# Mutating a minibinder against a Fusobacterium HD domain-containing protein

Target sequence: MSRVNEILIEALKFENGHIRRTQHILKVHSLAKLFAEKLGLDKKALELLEIAAILHDIGIKSCKDKGVNPSLENQLIEVKMILSNFSKKYEISPKEEKEIYFLIENHHNYLDLNNLSHQILIETDLIINIFEKNKEGIEGYREYFRTDIGREILDTL

Starting binder: MSEEARFILANIGKLSNEELFELAIKFFPDVKPKIVYYYSKFGPADDEEEQRDFKAQLRELVKEQ

Predicted complex (target, then binder):
Amino acid sequence: MSRVNEILIEALKFENGHIRRTQHILKVHSLAKLFAEKLGLDKKALELLEIAAILHDIGIKSCKDKGVNPSLENQLIEVKMILSNFSKKYEISPKEEKEIYFLIENHHNYLDLNNLSHQILIETDLIINIFEKNKEGIEGYREYFRTDIGREILDTL
Amino acid sequence: MSEEARFILANIGKLSNEELFELAIKFFPDVKPKIVYYYSKFGPADDEEEQRDFKAQLRELVKEQ
């Protein structure tokens, strides 16, 4: 079993049956992998993006368990600890860990960072958030989409 | 603190998350990405706890405006 699949299983267990967050992990991971293959991401970058997609929201439950506001700052504190533990367990190197953390740290940063993995993560996370949440309201999401596949899927929503 | 920030804080308990979102992205374009992120994660949820999470994040963000 690949380390990506083992990390996915552990992330799902960590969410402990939380309906929305468990499904969100599966949806974002699946869509990020699809985008990466469509857009030609290399194998190593794909693996690290999959791990980042699985773990990008993992800090929310930890914040809630500790009774702290799940702000981006607090989520990132929690993610840093969780990712460090995953790195030891699944032999994620310091270089790999830095890339995964960069993607998670920036998944709210919608500027063009000239990084395809980052762009895939922000688009797929936004698409899945829209699917989950009734699509109430906002044309404001469209400006952050830069890939053809992301725009095509957004246009079906 | 700006007049726009004071208005949001004074009305944060009275307005829906959609109304707050629409106002906030109009009032604070420099931090629009953060507002969009928090709304997408928490704002339109059916769960009252997540709805409160959006307001909590917005409150802290707006205090800096």
């Amino acid at each position: 079993m690949s380390r990506v699949n083992e990390i996915l299983i552990e992330a799902l267990k960590f969410e402990n049956g939380h309906i929305r967050r468990t499904q969100h992990i599966l949806k974002v991971h699946s869509l990020a992998k699809l985008f990466a293959e469509k857009l030609g991401l290399d194998k190593k970058a794909l693996e690290l993006l999959e791990i980042a997609a699985i773990l990008h929201d993992i800090g929310i439950k930890s914040c809630k368990d500790k009774g702290v506001n799940p702000s981006l700052e607090n989520q990132l504190i929690e993610v840093k600890m969780i990712l460090s533990n995953f790195s030891k367990k699944y032999e994620i190197s310091p270089k790999e860990e830095k890339e995964i953390y960069f993607l998670i740290e920036n998944h709210h940063n919608y500027l063009d960072l000239n990084n395809l993995s980052h762009q895939i993560l922000i688009e797929t996370d936004l698409i899945i958030n829209i699917f989950e949440k009734n699509k109430e309201g906002i044309e404001g999401y469209r400006e952050y989409f830069r890939t053809d596949i992301g725009r095509e899927i957004l246009d079906t929503l | 603190m700006s007049e726009e920030a004071r208005f949001i804080l004074a009305n944060i308990g009275k307005l829906s998350n959609e109304e707050l979102f629409e106002l906030a992205i109009k009032f604070f374009p420099d931090v629009k990405p953060k507002i969009v992120y928090y709304y997408s994660k928490f704002g339109p949820a059916d769960d009252e706890e997540e709805q409160r999470d959006f307001k909590a994040q917005l409150r802290e963000l707006v205090k800096e405006q």

Every structure and every effect on binding described here comes from computation, not from an experiment.

## Y to L at position 38, A to Y at position 45

The binder's Y38 rests against target S71 and L72 and hydrogen-bonds to the L72 backbone, while its A45 touches target K133. Would these mutations be a step backward?

Yes, predicted binding worsens, and the starting design stays. No reliable bound structure emerges, so new contacts are unknown. Leucine lacks tyrosine's hydroxyl, which may matter, but either mutation could be responsible.

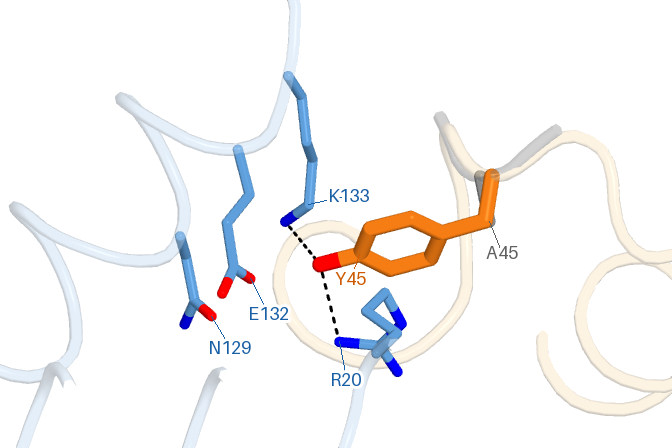
A to Y at position 45 near target R20, N129, E132 and K133, with the old side chain gray, the new one orange and target residues blue. In every panel, a dashed line is a polar contact in that particular model; the text counts only contacts that most of the models share.

## N to Q at position 11, P to D at position 33

The binder's N11 has no lasting target contact, and its P33 lies against target Y110. Could this pair cost the binder some grip?

No, the predicted grip tightens, and both mutations are kept. D33 still touches Y110 and adds a hydrogen bond to target Y144. Binder K41 gains contact with target I60, though binder Y37 loses its bond to target Q75. Since Q11 stays off the interface, aspartate's ability to accept hydrogen bonds is the likelier explanation.

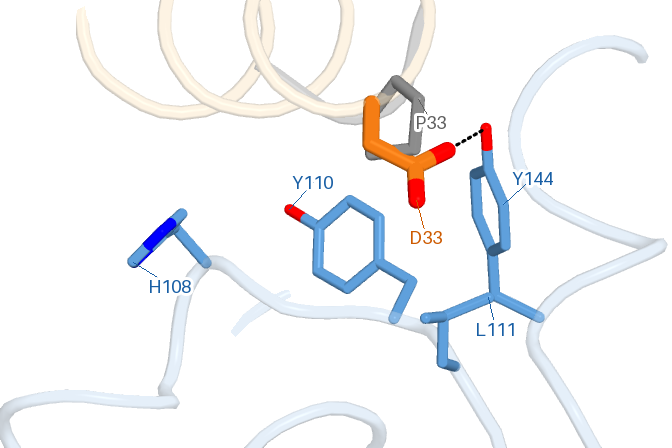
P to D at position 33, with target H108, Y110, L111 and Y144.

## K to L at position 41, P to L at position 44

The binder's K41 forms salt bridges with target D57 and D125, hydrogen-bonds to H24, touches I60 and bonds to K133 through its backbone. Binder P44 leans on K133. Do these leucines enhance affinity, reduce it or leave it alone?

They reduce predicted affinity and are dropped. L44 reaches target K133, K135 and I138, but L41 retains only I60. The extra nonpolar contact probably cannot replace a positive charge between two aspartates.

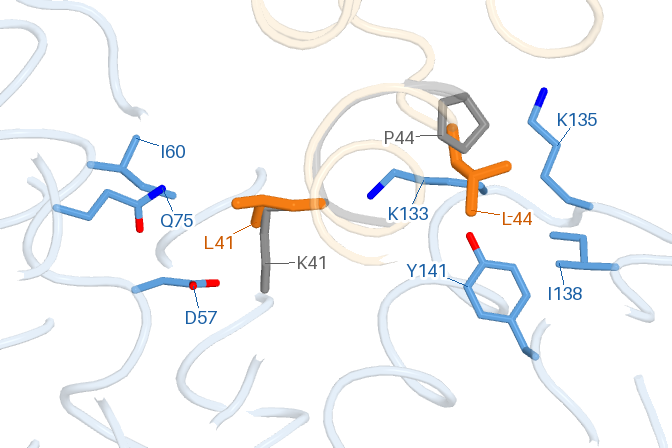
K to L at position 41 and P to L at position 44, with target D57, I60, K133, K135 and I138.

## D to E at position 53, A to G at position 56

Binder D53 makes a salt bridge with target K64, and binder A56 grazes target N69. Compared with the best design so far, has binding improved?

No, predicted binding has declined, so neither mutation stays. E53 touches target P70 in place of the bridge, and G56 makes no steady contact. The longer acid may fit less well, or glycine may loosen the helix.

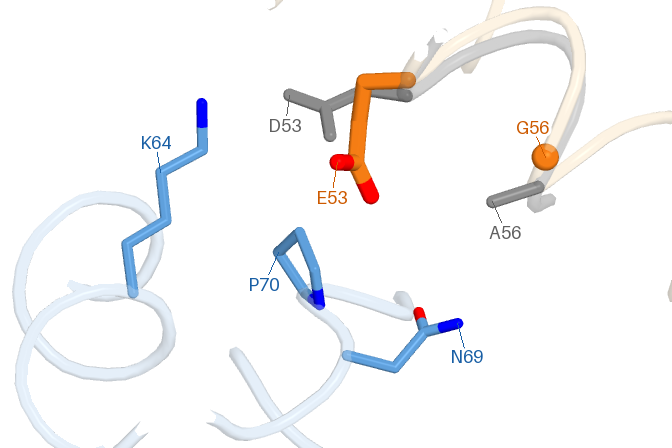
D to E at position 53 and A to G at position 56, with target K64, N69 and P70.

## K to E at position 41, E to D at position 60

Binder K41 pairs with target D57 and D125, while binder E60 only brushes target N69. How would you rate this change?

Harmful, by the prediction, and it is discarded. D60 brushes N69 as before. E41 finds a hydrogen bond to target N129 but puts a negative charge beside both aspartates, so repulsion is the likely cost.

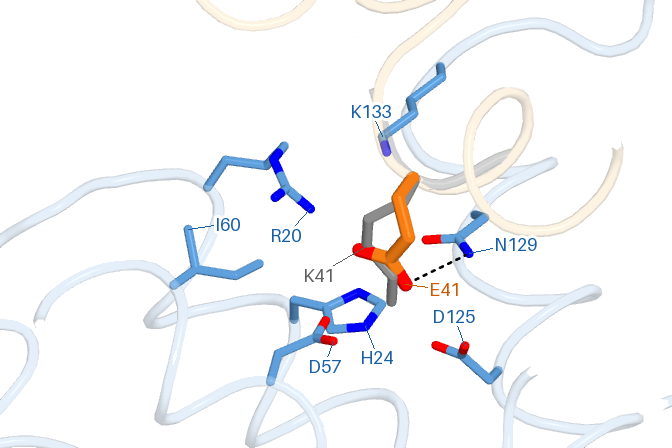
K to E at position 41, with target H24, D57, D125 and N129.

## K to N at position 41, F to L at position 42

Next to the binder's salt-bridging K41, its F42 sits against target I60 and P70. Is binding impaired by replacing both?

Yes, predicted binding is severely impaired, and the pair is rejected. The complex is too uncertain to read contacts from. Asparagine is short and neutral, so a missing positive charge may again contribute, as may the loss of the aromatic ring.

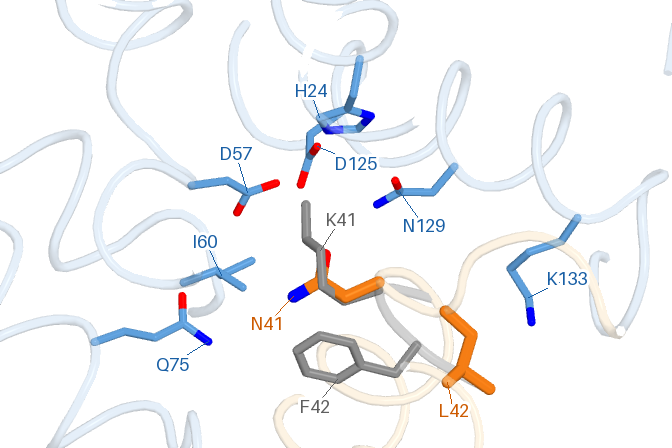
K to N at position 41 and F to L at position 42, with target H24, D57, I60 and D125.

## D to Y at position 33, P to R at position 44

Binder D33 touches target Y110 and bonds to Y144, and binder P44 contacts target K133. Would these larger residues set the binder back?

Yes, modelled binding worsens, and they are not kept. Y33 meets target N109 and Y110 without the hydrogen bond, and R44 still touches K133. The binder shifts, losing contacts with target R20, L72 and N129. Added bulk may be moving it out of place.

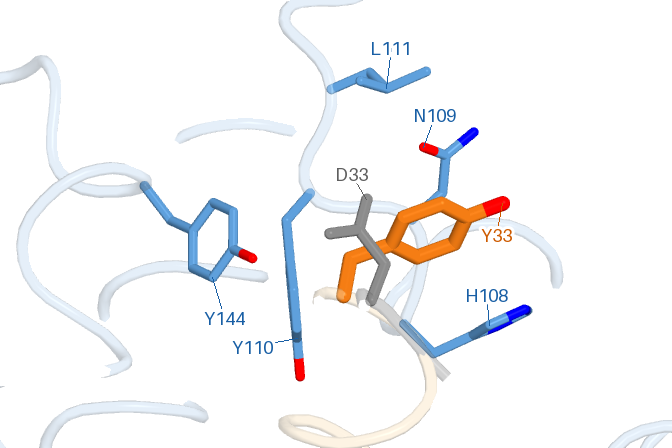
D to Y at position 33, with target N109, Y110 and Y144.

## Y to L at position 39, D to E at position 47

In the best design so far, Y39 hydrogen-bonds to target E136, while D47 has no regular partner. Could these mutations loosen the grip?

Yes, the predicted grip loosens greatly, and both are dropped. No dependable bound arrangement is found. Leucine cannot make tyrosine's hydrogen bond and might support the binder's fold less well, but the cause remains uncertain.

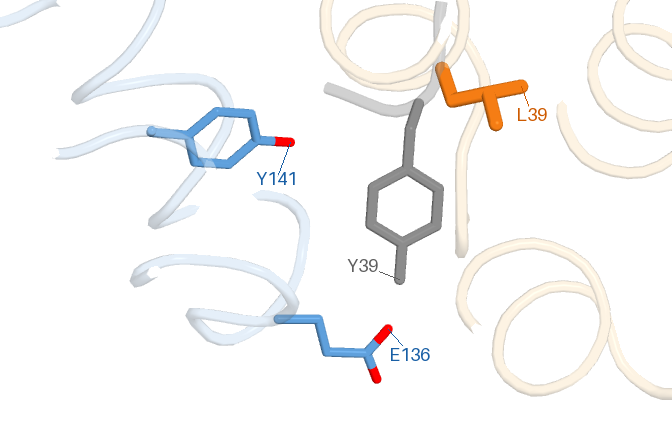
Y to L at position 39, with target E136 and Y141.

## R to E at position 52, Q to N at position 57

Binder R52 makes no steady target contact. Binder Q57 touches target S71 and hydrogen-bonds to its backbone and to N69. Is this pair affinity-enhancing, reducing or neutral?

It is predicted to enhance affinity, and both mutations carry forward. N57 bonds to the backbones of target P70 and S71, and binder D53 gains contact with P70. The shorter amide may suit this loop better, although E52 could help indirectly without touching the target.

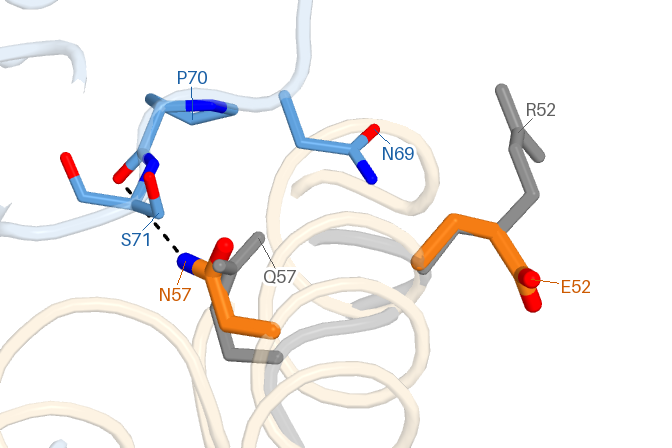
Q to N at position 57 and R to E at position 52, with target N69, P70 and S71.

## S to K at position 40, D to E at position 47

Binder S40 hydrogen-bonds to target N129 and touches Y141, while binder D47 now skims target H18. Does this version bind better than the best design so far?

No, computed binding declines, and it is set aside. E47 skims H18 just as lightly. K40 lies against N129 and Y141 without the hydrogen bond, suggesting that a small hydroxyl suits this spot better.

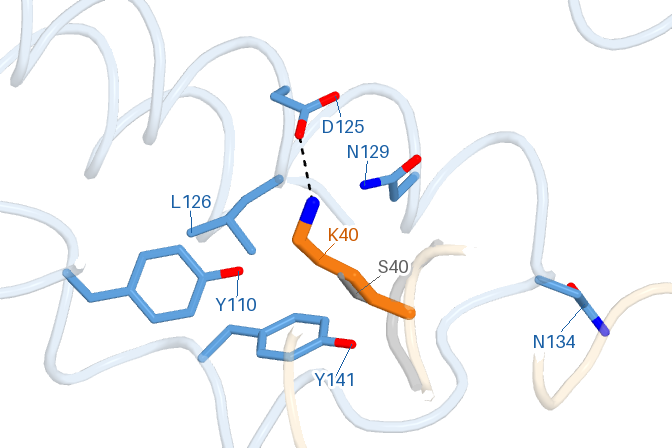
S to K at position 40, with target D125, N129 and Y141.

## Y to I at position 38, D to E at position 53

Binder Y38 touches target S71 and L72 and bonds to the L72 backbone. Binder D53 pairs with target K64 and touches P70. What is your verdict on this change?

Very harmful to predicted binding, so it is discarded. E53 keeps both contacts this time, but I38 holds only L72, and binder N57 loses its bond to S71. Suspicion falls on losing the tyrosine, as in the first step, though neither step changes it alone.

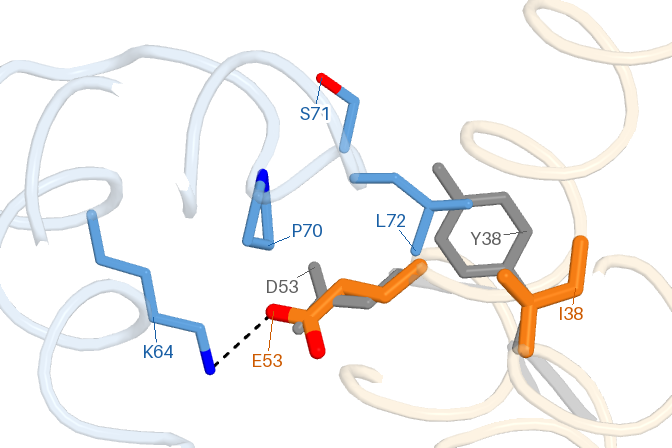
Y to I at position 38 and D to E at position 53, with target K64, P70, S71 and L72.

## E to R at position 18, Y to Q at position 37

Binder E18 lies against the like-charged target E136. Binder Y37 nestles against target L72, H107 and H108 and hydrogen-bonds to H107. Do these mutations impair binding?

Yes, heavily in the prediction, and neither stays. R18 removes the like-charge pairing but hardly reaches E136. Q37 keeps the hydrogen bond yet no longer packs against H107, and binder K41 loses its bond to target H24. The ring's broad surface probably matters beyond its hydrogen bond.

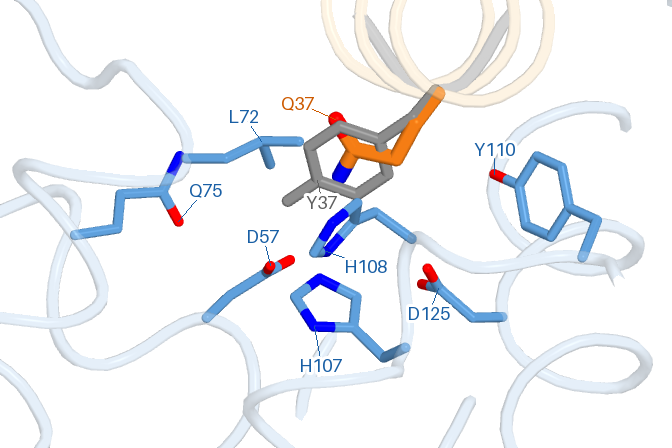
Y to Q at position 37, with target L72, H107 and H108.

## G to D at position 13, A to S at position 45

Neither G13 nor A45 steadily touches the target in the best design so far. Would changing them be a step backward?

No, it is a predicted step forward, and both mutations are kept. S45 settles against target K133, while D13 stays off the interface. The new contact may help, as may replacing a flexible glycine in a helix, but the contacts alone explain little.

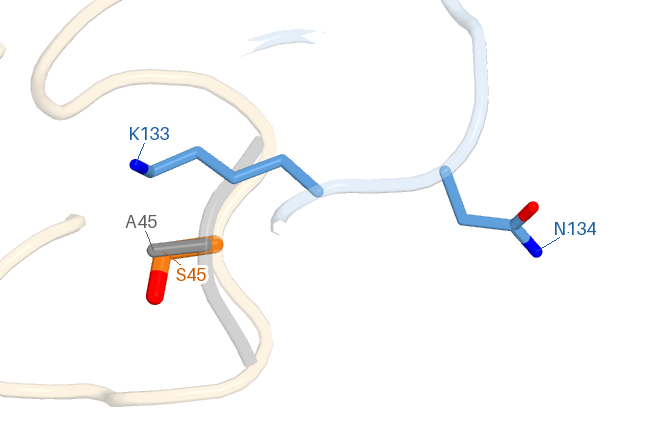
A to S at position 45, with target K133 and N134.

## D to W at position 33, Y to L at position 37

Binder D33 now hydrogen-bonds to the backbone of target Y110 and rests against that residue. Binder Y37 contacts target L72, H107 and H108. Could these mutations cost some grip?

Yes, the modelled grip weakens sharply, and they are dropped. W33 and L37 both lie against L72 and H108, and neither retains its hydrogen bond. Binder V36, S40 and K41 each lose a contact too. Nonpolar bulk seems a poor substitute for the original polar groups.

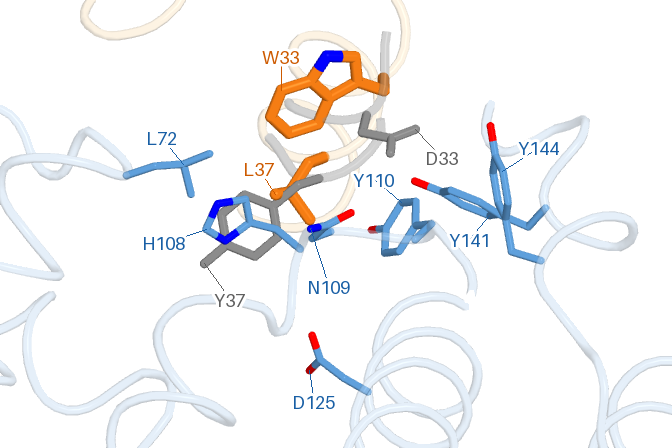
D to W at position 33 and Y to L at position 37, with target L72, H108 and Y110.

## S to Y at position 40, N to Q at position 57

Binder S40 bonds to target N129 and touches Y141, and binder N57 bonds to the target backbone at P70 and S71. Does this pair raise affinity, lower it or leave it unchanged?

It lowers predicted affinity greatly and is rejected. Y40 only grazes target N129, K133, I138 and Y141. Q57 trades both backbone bonds for one to target N69. Each side chain may be too long for its place.

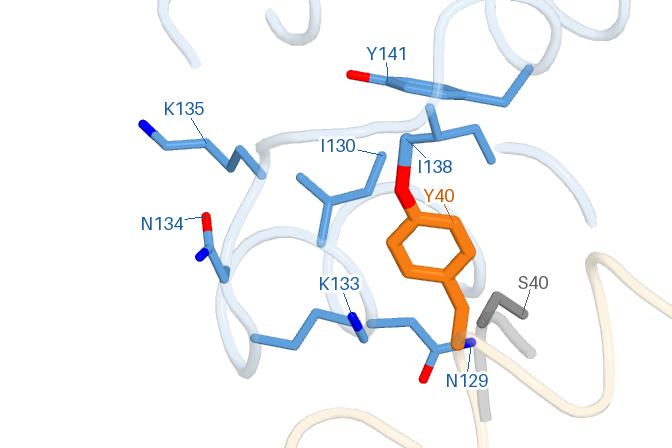
S to Y at position 40, with target N129, K133, I138 and Y141.

## A to G at position 56, N to E at position 57

Binder A56 lightly touches target N69, beside N57 with its two bonds to the target backbone. Does this version improve on the best design so far?

No, predicted binding falls steeply, and it is not kept. G56 loses its contact, and E57 bonds to target S71 but not P70. Unlike asparagine, a charged glutamate side chain cannot donate a hydrogen bond, which may explain that loss. Glycine may also weaken the helix.

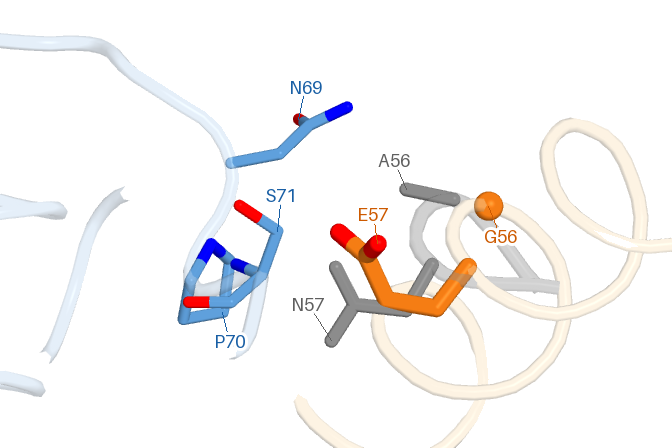
A to G at position 56 and N to E at position 57, with target N69, P70 and S71.

## What this target wants from a binder

The best design overall carries Q11, D13, D33, S45, E52 and N57. It is predicted to bind far better than the start, with a confidently modelled interface.

Final binder: MSEEARFILAQIDKLSNEELFELAIKFFPDVKDKIVYYYSKFGPSDDEEEQEDFKANLRELVKEQ

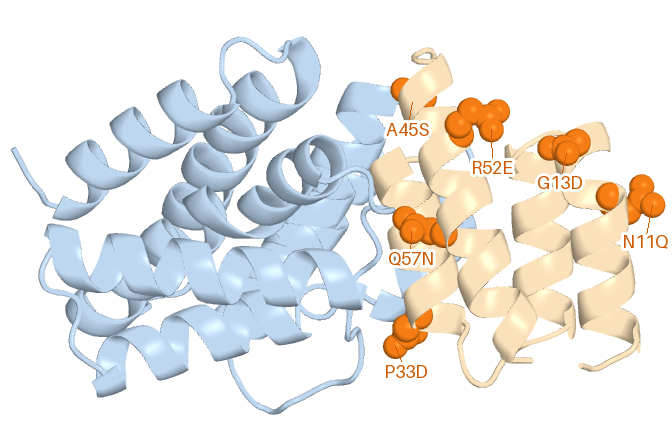
The final complex, with the target pale blue, the binder pale orange and side chains that differ from the start as orange spheres.

Mutations always come in pairs here, so individual preferences are inferences. The predictions favor an interface carried by the binder's third helix, with a positive K41 between target D57 and D125. Around it, they favor tyrosines at binder positions 37 and 38, offering both rings and hydrogen bonds to target H107 and L72, and retaining Y39 and F42. Binder V36 supplies nonpolar contact with target Y110, Y141 and Y144, though it is never varied.

Elsewhere the predictions favor short polar side chains on the binder: D33 by target Y110, S40 by N129, S45 by K133, D53 by K64, and N57 along the backbone of P70 and S71. Binder E49 and E50, also unvaried, add salt bridges to target K64 and R20.

The predictions disfavor a neutral or negative residue at binder position 41, loss of the aromatic rings, bulk at 33, 40, 44 or 45, longer side chains at 53 or 57, and glycine at 56.